Redesigning a nanobody against a Cylindrospermopsis DUF4168 protein

The target is a DUF4168 domain-containing protein from Cylindrospermopsis, or possibly one domain of it: MLSKLSKFPLLSIFTAASLIFTFPLNANGQNPAITSSEITNYAQTVMIMEPKRQQAFKEIKTLINTRAIPTIICNDANSIKFLPISAQKIAINYCNEYEETVSQHSLTVDRFNQITAEINNNSVLKERVQKLIMEKMGL

The starting nanobody, numbered sequentially and not by an antibody scheme: QLQLVESGGGLVQAGGSMRLSCAASGSESGHPVGWHRQAPGKQRELVAAIFFDNGFYDDSVKGRFTISRDNTKNTVYLQMNSLKVEDTAVYYCARGKGTPNQKQYWGQGTQVTVSS

A model of the two together, with the target as the first chain:
Amino acid sequence: MLSKLSKFPLLSIFTAASLIFTFPLNANGQNPAITSSEITNYAQTVMIMEPKRQQAFKEIKTLINTRAIPTIICNDANSIKFLPISAQKIAINYCNEYEETVSQHSLTVDRFNQITAEINNNSVLKERVQKLIMEKMGL
Amino acid sequence: QLQLVESGGGLVQAGGSMRLSCAASGSESGHPVGWHRQAPGKQRELVAAIFFDNGFYDDSVKGRFTISRDNTKNTVYLQMNSLKVEDTAVYYCARGKGTPNQKQYWGQGTQVTVSS
């Protein structure tokens, strides 16, 4: 069972945390600091992708007719290959849109997942990102 | 088209509790919803919001207020505990934009008065 406490929806079902095999950019093994532009690009990506994630989840749930949907991780083909073919198609289409949207906002999938992991471990950063998303939603 | 109706306001003694409801006609589950308040002579301020699977709270209400959603009733709730006189305001629910093309919607507000 994956992430369930402080849930940003992209983490719990369709994204992988990059913590296991992250390749940091500096020689000290530390991840680069998150810039203000990266926070903005991240928030915009989440705002665009979360409705799409919710729709894909609903469609897959209908097709597998179970109470529990297996964890689906876009950069882990093993998480997708055991779904029925029709559900695999939906998951693949979502993951392609995810990768495209991340790239359109000047991030790589690895950097997006790294920022996601840091948000989950830093409540001040999480609140900053939440406020930015709410602002873009007109809240 | 879309209408938001707040209910549950009224008079309550300081230290008391109150629950506000925001019912939406035709609202989908997962839509961003915020509770705002406007005290006399002050600007409207965001108090709490629910968007996707996340909740947000202004520091002035953190630990005392809880926002929640009942998708079967298309209703968002604001549970207000340990109320203070400074919580006195008109409380409005607002549905934010899910996409850039969507319109923002506001309810007409419900008065909350906290007496000492």

All structures and binding outcomes here are predictions from modeled complexes, and none has been measured.

Once P32L, A49L, Y57N and G98D are made in the nanobody, the predicted interaction is severely undermined. In the starting design, P32 of CDR1 rests against target M137 and L139, while A49 of CDR2 grazes target M134 and L139. Binder G98 only brushes target P51, and binder Y57 has no consistent partner. The leucines may crowd that hydrophobic patch, but the variant cannot be placed reliably, and no single substitution can be blamed. The starting sequence remains the working design.

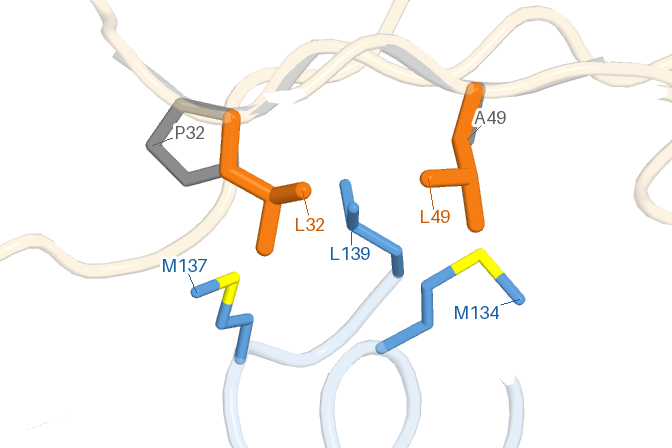
Binder P32L and A49L are overlaid on the earlier pose near target M134, M137 and L139, with old side chains gray, new ones orange and target residues blue. Dashes in these pictures mark polar contacts in a single prediction; only those that persist from model to model count as bonds in the text.

The next round combines S29T, P32G, F51Y and K97V, and the variant's computed affinity is far lower than the working design's. Binder S29 has no steady contact, but F51 in CDR2 lies against target Q130, I133, M134 and M137, a largely nonpolar setting where a hydroxyl could be costly to bury. K97 in CDR3 leans on target M137 and shares a backbone hydrogen bond with it, and binder P32 touches the same methionine. With no dependable pose, it is unclear which change matters, and all are dropped.

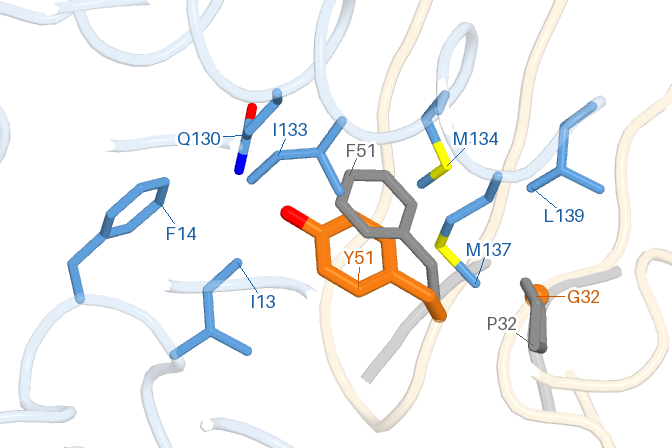
Binder F51Y and P32G are shown with target I13, F14, Q130, I133, M134, M137 and L139.

G34I with D53M: a much worse binder, by prediction. Binder D53 forms a salt bridge with target R53, though it also sits near the like charge of target E50, and methionine would remove both attraction and repulsion. Binder G34 just reaches target L139 and may have no room for a branched side chain. Both are guesses, since the variant finds no convincing orientation. The working design stands.

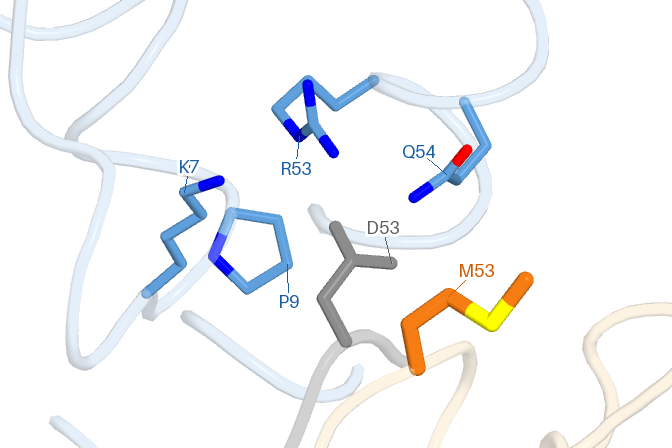
Binder D53M is overlaid on the earlier pose beside target K7, P9, R53 and Q54.

Following F52Y and G96V, the complex is predicted to be more stable. Binder F52 lay against target E50, P51 and M137, whereas the tyrosine meets target P51 and Q54, a partly polar spot that plausibly suits a ring with a hydroxyl. In CDR3, V96 turns a glancing approach to target L139 into real packing. The pose also shifts: binder F51 leaves target I133 and M134 for E50 and P51, binder N54 gains a hydrogen bond to target E50, and binder F56 lets go of target K131. The two substitutions share the credit and enter the working design.

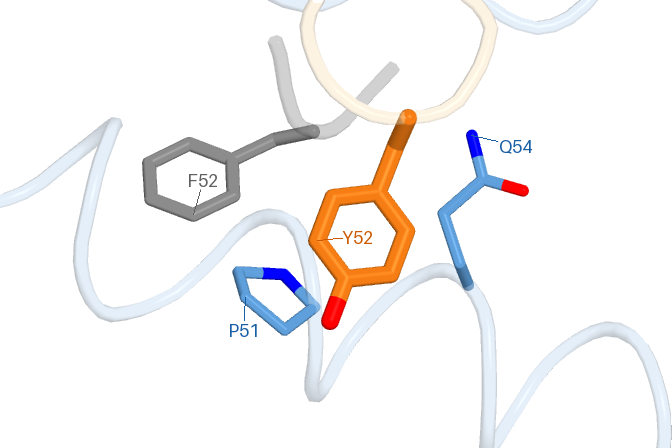
Binder F52Y is shown against target P51 and Q54, with the old binder superimposed on the new pose.

With Y52W, N54Y and R95K in place, the modeled interaction is greatly weakened. Binder N54 had fitted against target I13, hydrogen bonding to its backbone as well as to target E50, while binder Y52 covered target P51 and Q54. Enlarging both could overfill the space around CDR2, although there is no trustworthy pose to confirm it. Binder R95 hardly reaches target L139, so its contacts say little. None of the three is kept.

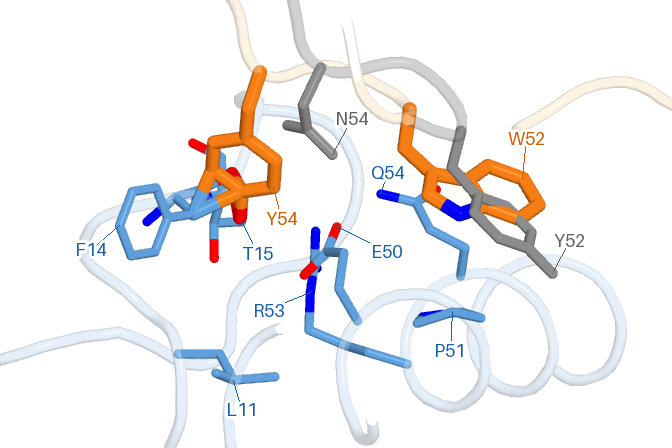
Binder N54Y and Y52W are shown among target L11, F14, T15, E50, P51, R53 and Q54.

For the variant carrying P32I, V96L and Q104L, the expected affinity is far below that of the working design. All three positions face the end of the target chain: binder P32 touches target M137 and L139, binder V96 also touches L139, and binder Q104 hydrogen bonds to the backbone of target G138. Leucine cannot make that bond, and extra bulk at 32 and 96 may compete for the same space. No clear binding mode emerges to separate these effects, and the variant is set aside.

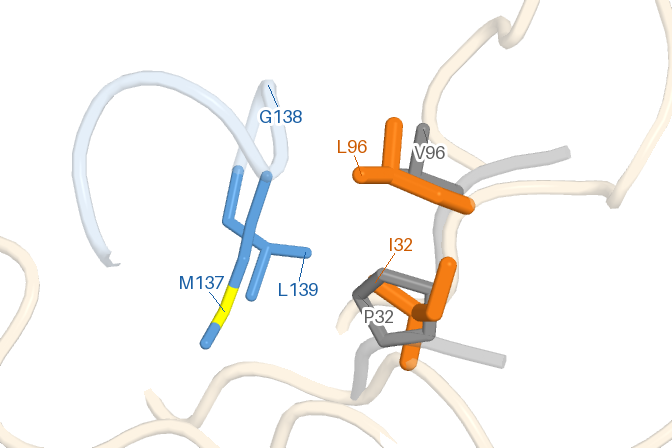
Binder V96L and P32I are overlaid on the earlier pose near target M137, G138 and L139.

F51W, D53E and G55I together: a better predicted binder. The tryptophan keeps phenylalanine's contacts with target M47, E50 and P51 on one helix and M137 on another, and extends to target I133 and M134. A broad indole spanning both helices, cushioned by flexible methionines, is an attractive explanation, though this round does not isolate it. Binder I55 adds a backbone hydrogen bond to target Q130, while E53, like the aspartate, only skims target Q54. Elsewhere, binder F56 trades target M137 for K131, binder V96 and Q102 engage M137, and framework L46 comes off target M134. All three substitutions are carried forward.

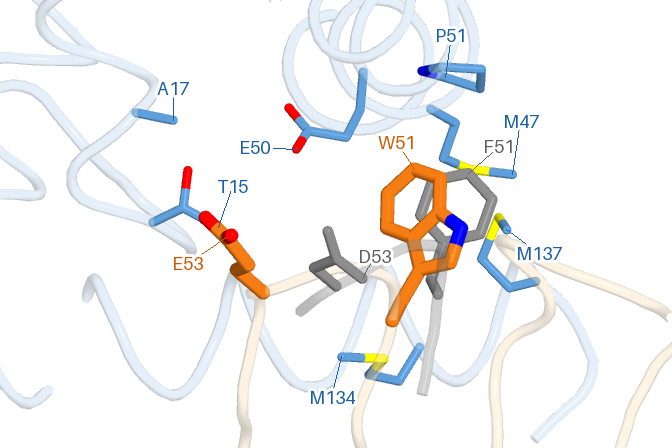
Binder F51W and D53E are shown with target residues including M47, E50, P51, M134 and M137.

After Y52T and F56D, the computed complex is far less stable. The ring of binder Y52 had covered target E50, P51 and Q54, and that of binder F56 lay across target Q130, K131 and M134. Threonine offers much less surface, and aspartate would put a charge beside a methionine. Losing the aromatic packing on both flanks of binder W51 is a likely cause, though the variant has no reliable placement. The working design keeps both rings.

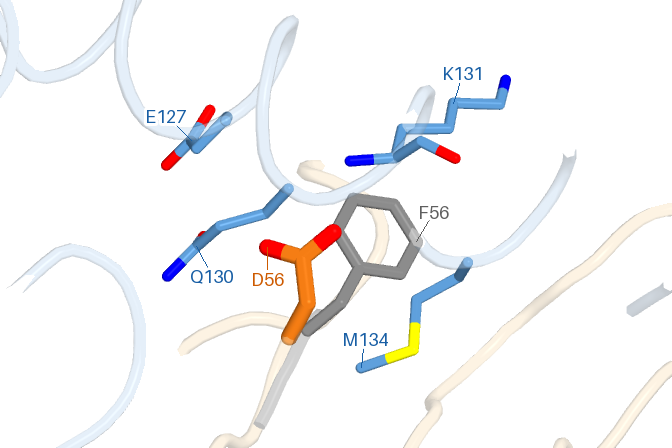
Binder F56D is overlaid on the earlier pose beside target E127, Q130, K131 and M134.

Once W51S, N54I, F56Y and Q104L are introduced, the predicted interaction is weakened. Binder S51 retains target M134 and M137 but loses I133 and the helix bearing M47, E50 and P51. Binder I54 swaps a hydrogen bond for packing against target F14, E50, I133 and M134, binder Y56 keeps phenylalanine's partners, and binder L104 gives up the bond to target G138. The lost bridge between the helices looks the likeliest cost, but remains an inference. The set is discarded.

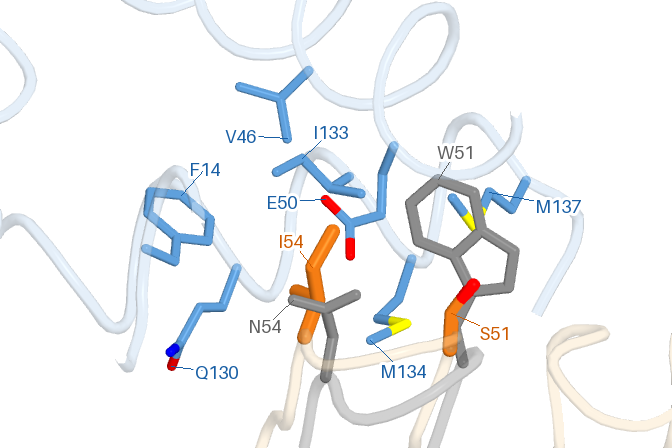
Binder W51S and N54I are shown with target F14, V46, E50, Q130, I133, M134 and M137.

The F56R and Q104S variant has a lower modeled affinity than the working design. In a shifted pose, the arginine still lies on target K131 and M134, and gains a salt bridge to target E135 and a hydrogen bond to the backbone of target L139. However, it brings its positive charge close to that of K131. Binder S104 has no lasting contact, and binder V96 slips off target M137. The new polar bonds apparently fail to cover these costs, and neither substitution is kept.

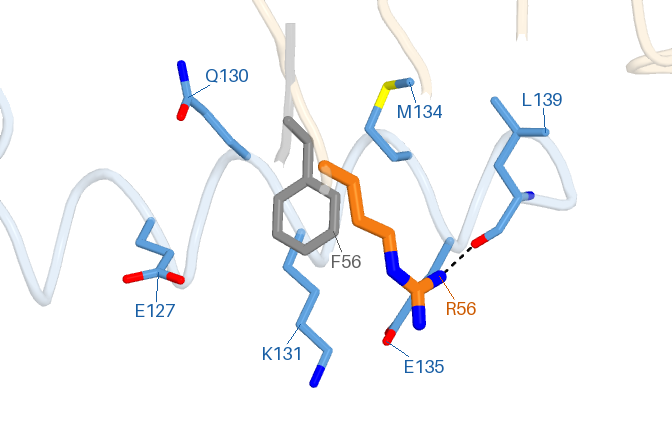
Binder F56R is shown among target E127, Q130, K131, M134, E135 and L139.

P32T, W51F, N54G and F56M: a far poorer binder in the prediction, with no well-defined pose. Phenylalanine at binder position 51 supported a defined complex earlier, so that reversal alone seems an incomplete explanation. Here it coincides with removal of the binder N54 amide that bonds to target E50, the F56 ring over target M134, and the proline beside target M137 and L139. The losses may compound one another. The working design is unchanged.

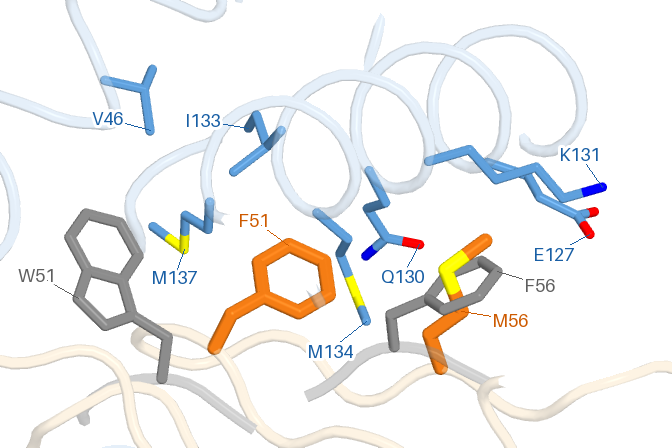
Binder W51F and F56M are shown with target V46, E127, Q130, K131, I133, M134 and M137.

Following A49D, W51S, N54H and F56M, the complex is expected to be much less stable. Binder A49, W51 and F56 all press on target M134, so this round removes two rings from around that methionine and sets a carboxylate next to it. Histidine may also fail to reproduce the bond from binder N54 to target E50. Disruption of the hydrophobic center is a reasonable reading, though no credible pose is available to check it. Nothing is carried forward.

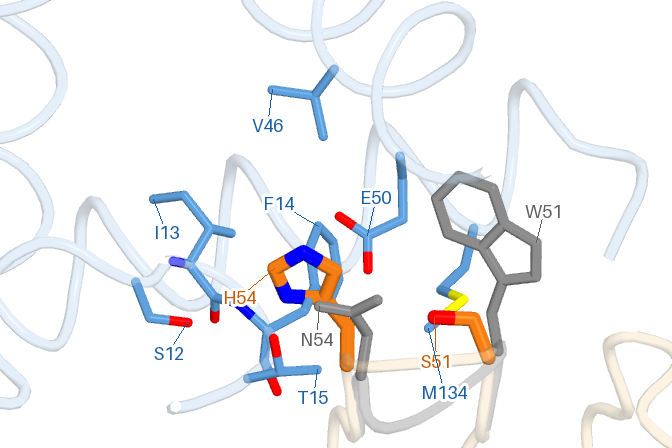
Binder W51S and N54H are overlaid on the earlier pose near target residues including F14, V46, E50 and M134.

Once V33D and N54I are made, the computed interaction is strengthened. Binder I54 gives up the hydrogen bond to target E50 and instead nestles against target F14, E50 and M134, suggesting that nonpolar packing is worth more here. Its earlier appearance in a weaker variant may therefore reflect the accompanying substitutions. Binder position 33 only grazes target L139 before and after, so the contacts reveal no role for the aspartate, though they cannot exclude one. Binder Q102 gains a hydrogen bond to the backbone of target K136, and binder V96 loses target M137. Both substitutions join the working design.

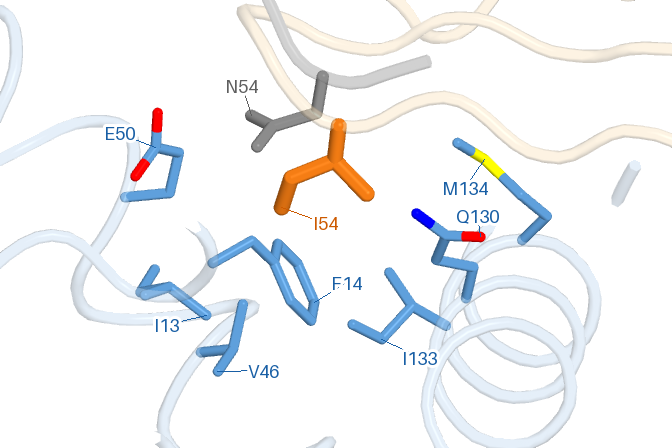
Binder N54I is shown with target I13, F14, V46, E50, Q130, I133 and M134.

With G30N, P32G, N101G and Q104L, the predicted affinity is higher than the working design's. Binder N30 makes a new contact with target P51, but the other three make only light contact: G32 with target M137 and L139, G101 with target K136, and L104 with target G138 and L139. The hydrogen bonds to target G138 and K136 disappear. Meanwhile, binder W51 reaches target V46, binder I54 takes over target Q130 from F56, and binder V96 moves from target G138 back to M137. A looser grip on the target's tail may let the center settle better. P32G and Q104L, seen earlier in weaker variants, are evidently tolerated in this setting, and all four substitutions are kept.

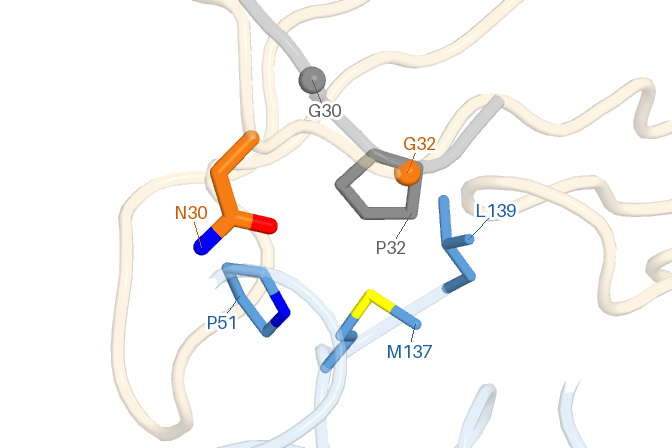
Binder P32G and G30N are shown beside target P51, M137 and L139.

D33P with L104Y: a much worse binder, as modeled. Binder D33 and L104 only skirt the target's tail, and the variant cannot be positioned with any certainty, so the contacts do not explain the drop. Proline could distort the backbone at the end of CDR1, or tyrosine could be too bulky beside target G138 and L139. Neither is adopted.

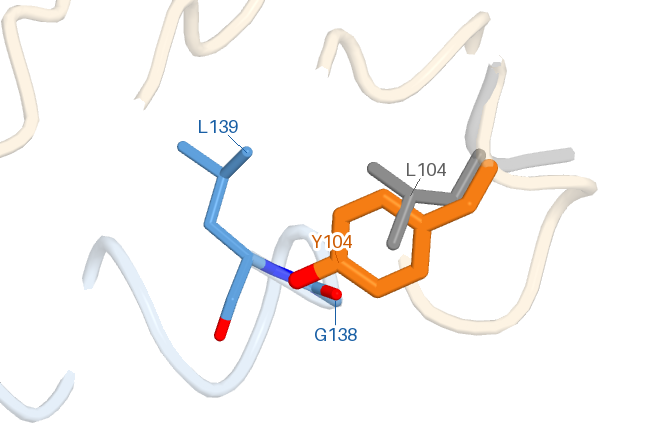
Binder L104Y is overlaid on the earlier pose next to target G138 and L139.

The best design overall carries G30N, P32G, V33D, F51W, F52Y, D53E, N54I, G55I, G96V, N101G and Q104L. It is predicted to bind far better than the starting nanobody, through a confidently modeled interface.

Its sequence is: QLQLVESGGGLVQAGGSMRLSCAASGSESNHGDGWHRQAPGKQRELVAAIWYEIIFYDDSVKGRFTISRDNTKNTVYLQMNSLKVEDTAVYYCARVKGTPGQKLYWGQGTQVTVSS

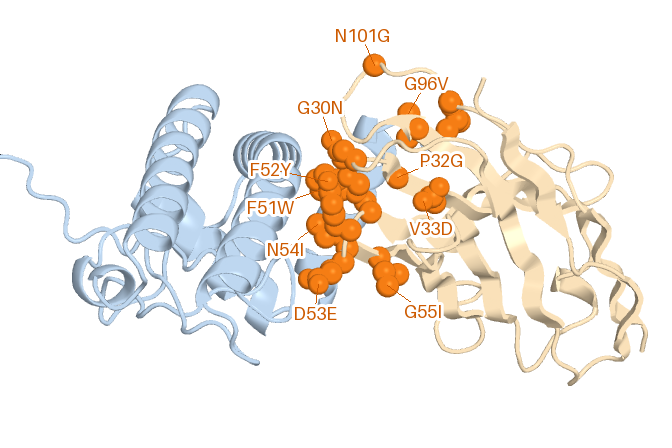
The whole final complex is shown with the target pale blue, the binder pale orange and side chains that differ from the start as orange spheres.

For this target, the predictions favor a hydrophobic CDR2 laid across two helices and centered on target M47, M134 and M137. They prefer a large aromatic at binder position 51, where tryptophan spans both helices. On either side they favor tyrosine at 52, over target E50, P51 and Q54, and phenylalanine at 56, over target K131 and M134. An aliphatic residue at binder position 54 and a small nonpolar one at 49 complete the packing around that methionine.

Around this center, binder V96 covers target M137 and L139, binder P100 meets target M47, and binder N30 meets target P51. The polar links are a backbone hydrogen bond from binder I55 to target Q130 and a salt bridge from framework K62 to target E127, although the like charge of binder D59 remains close by.

The predictions disfavor variants that shrink the binder's ring at 51, remove the rings at 52 or 56, put charge at 49 or 56, or add bulk at 32 and 34. They tolerate giving up hydrogen bonds to target E50 and G138 when packing grows at the same time. Because every substitution came with others, these are preferences inferred from combinations, and a residue seen in a weaker variant can still belong in one predicted to be stronger.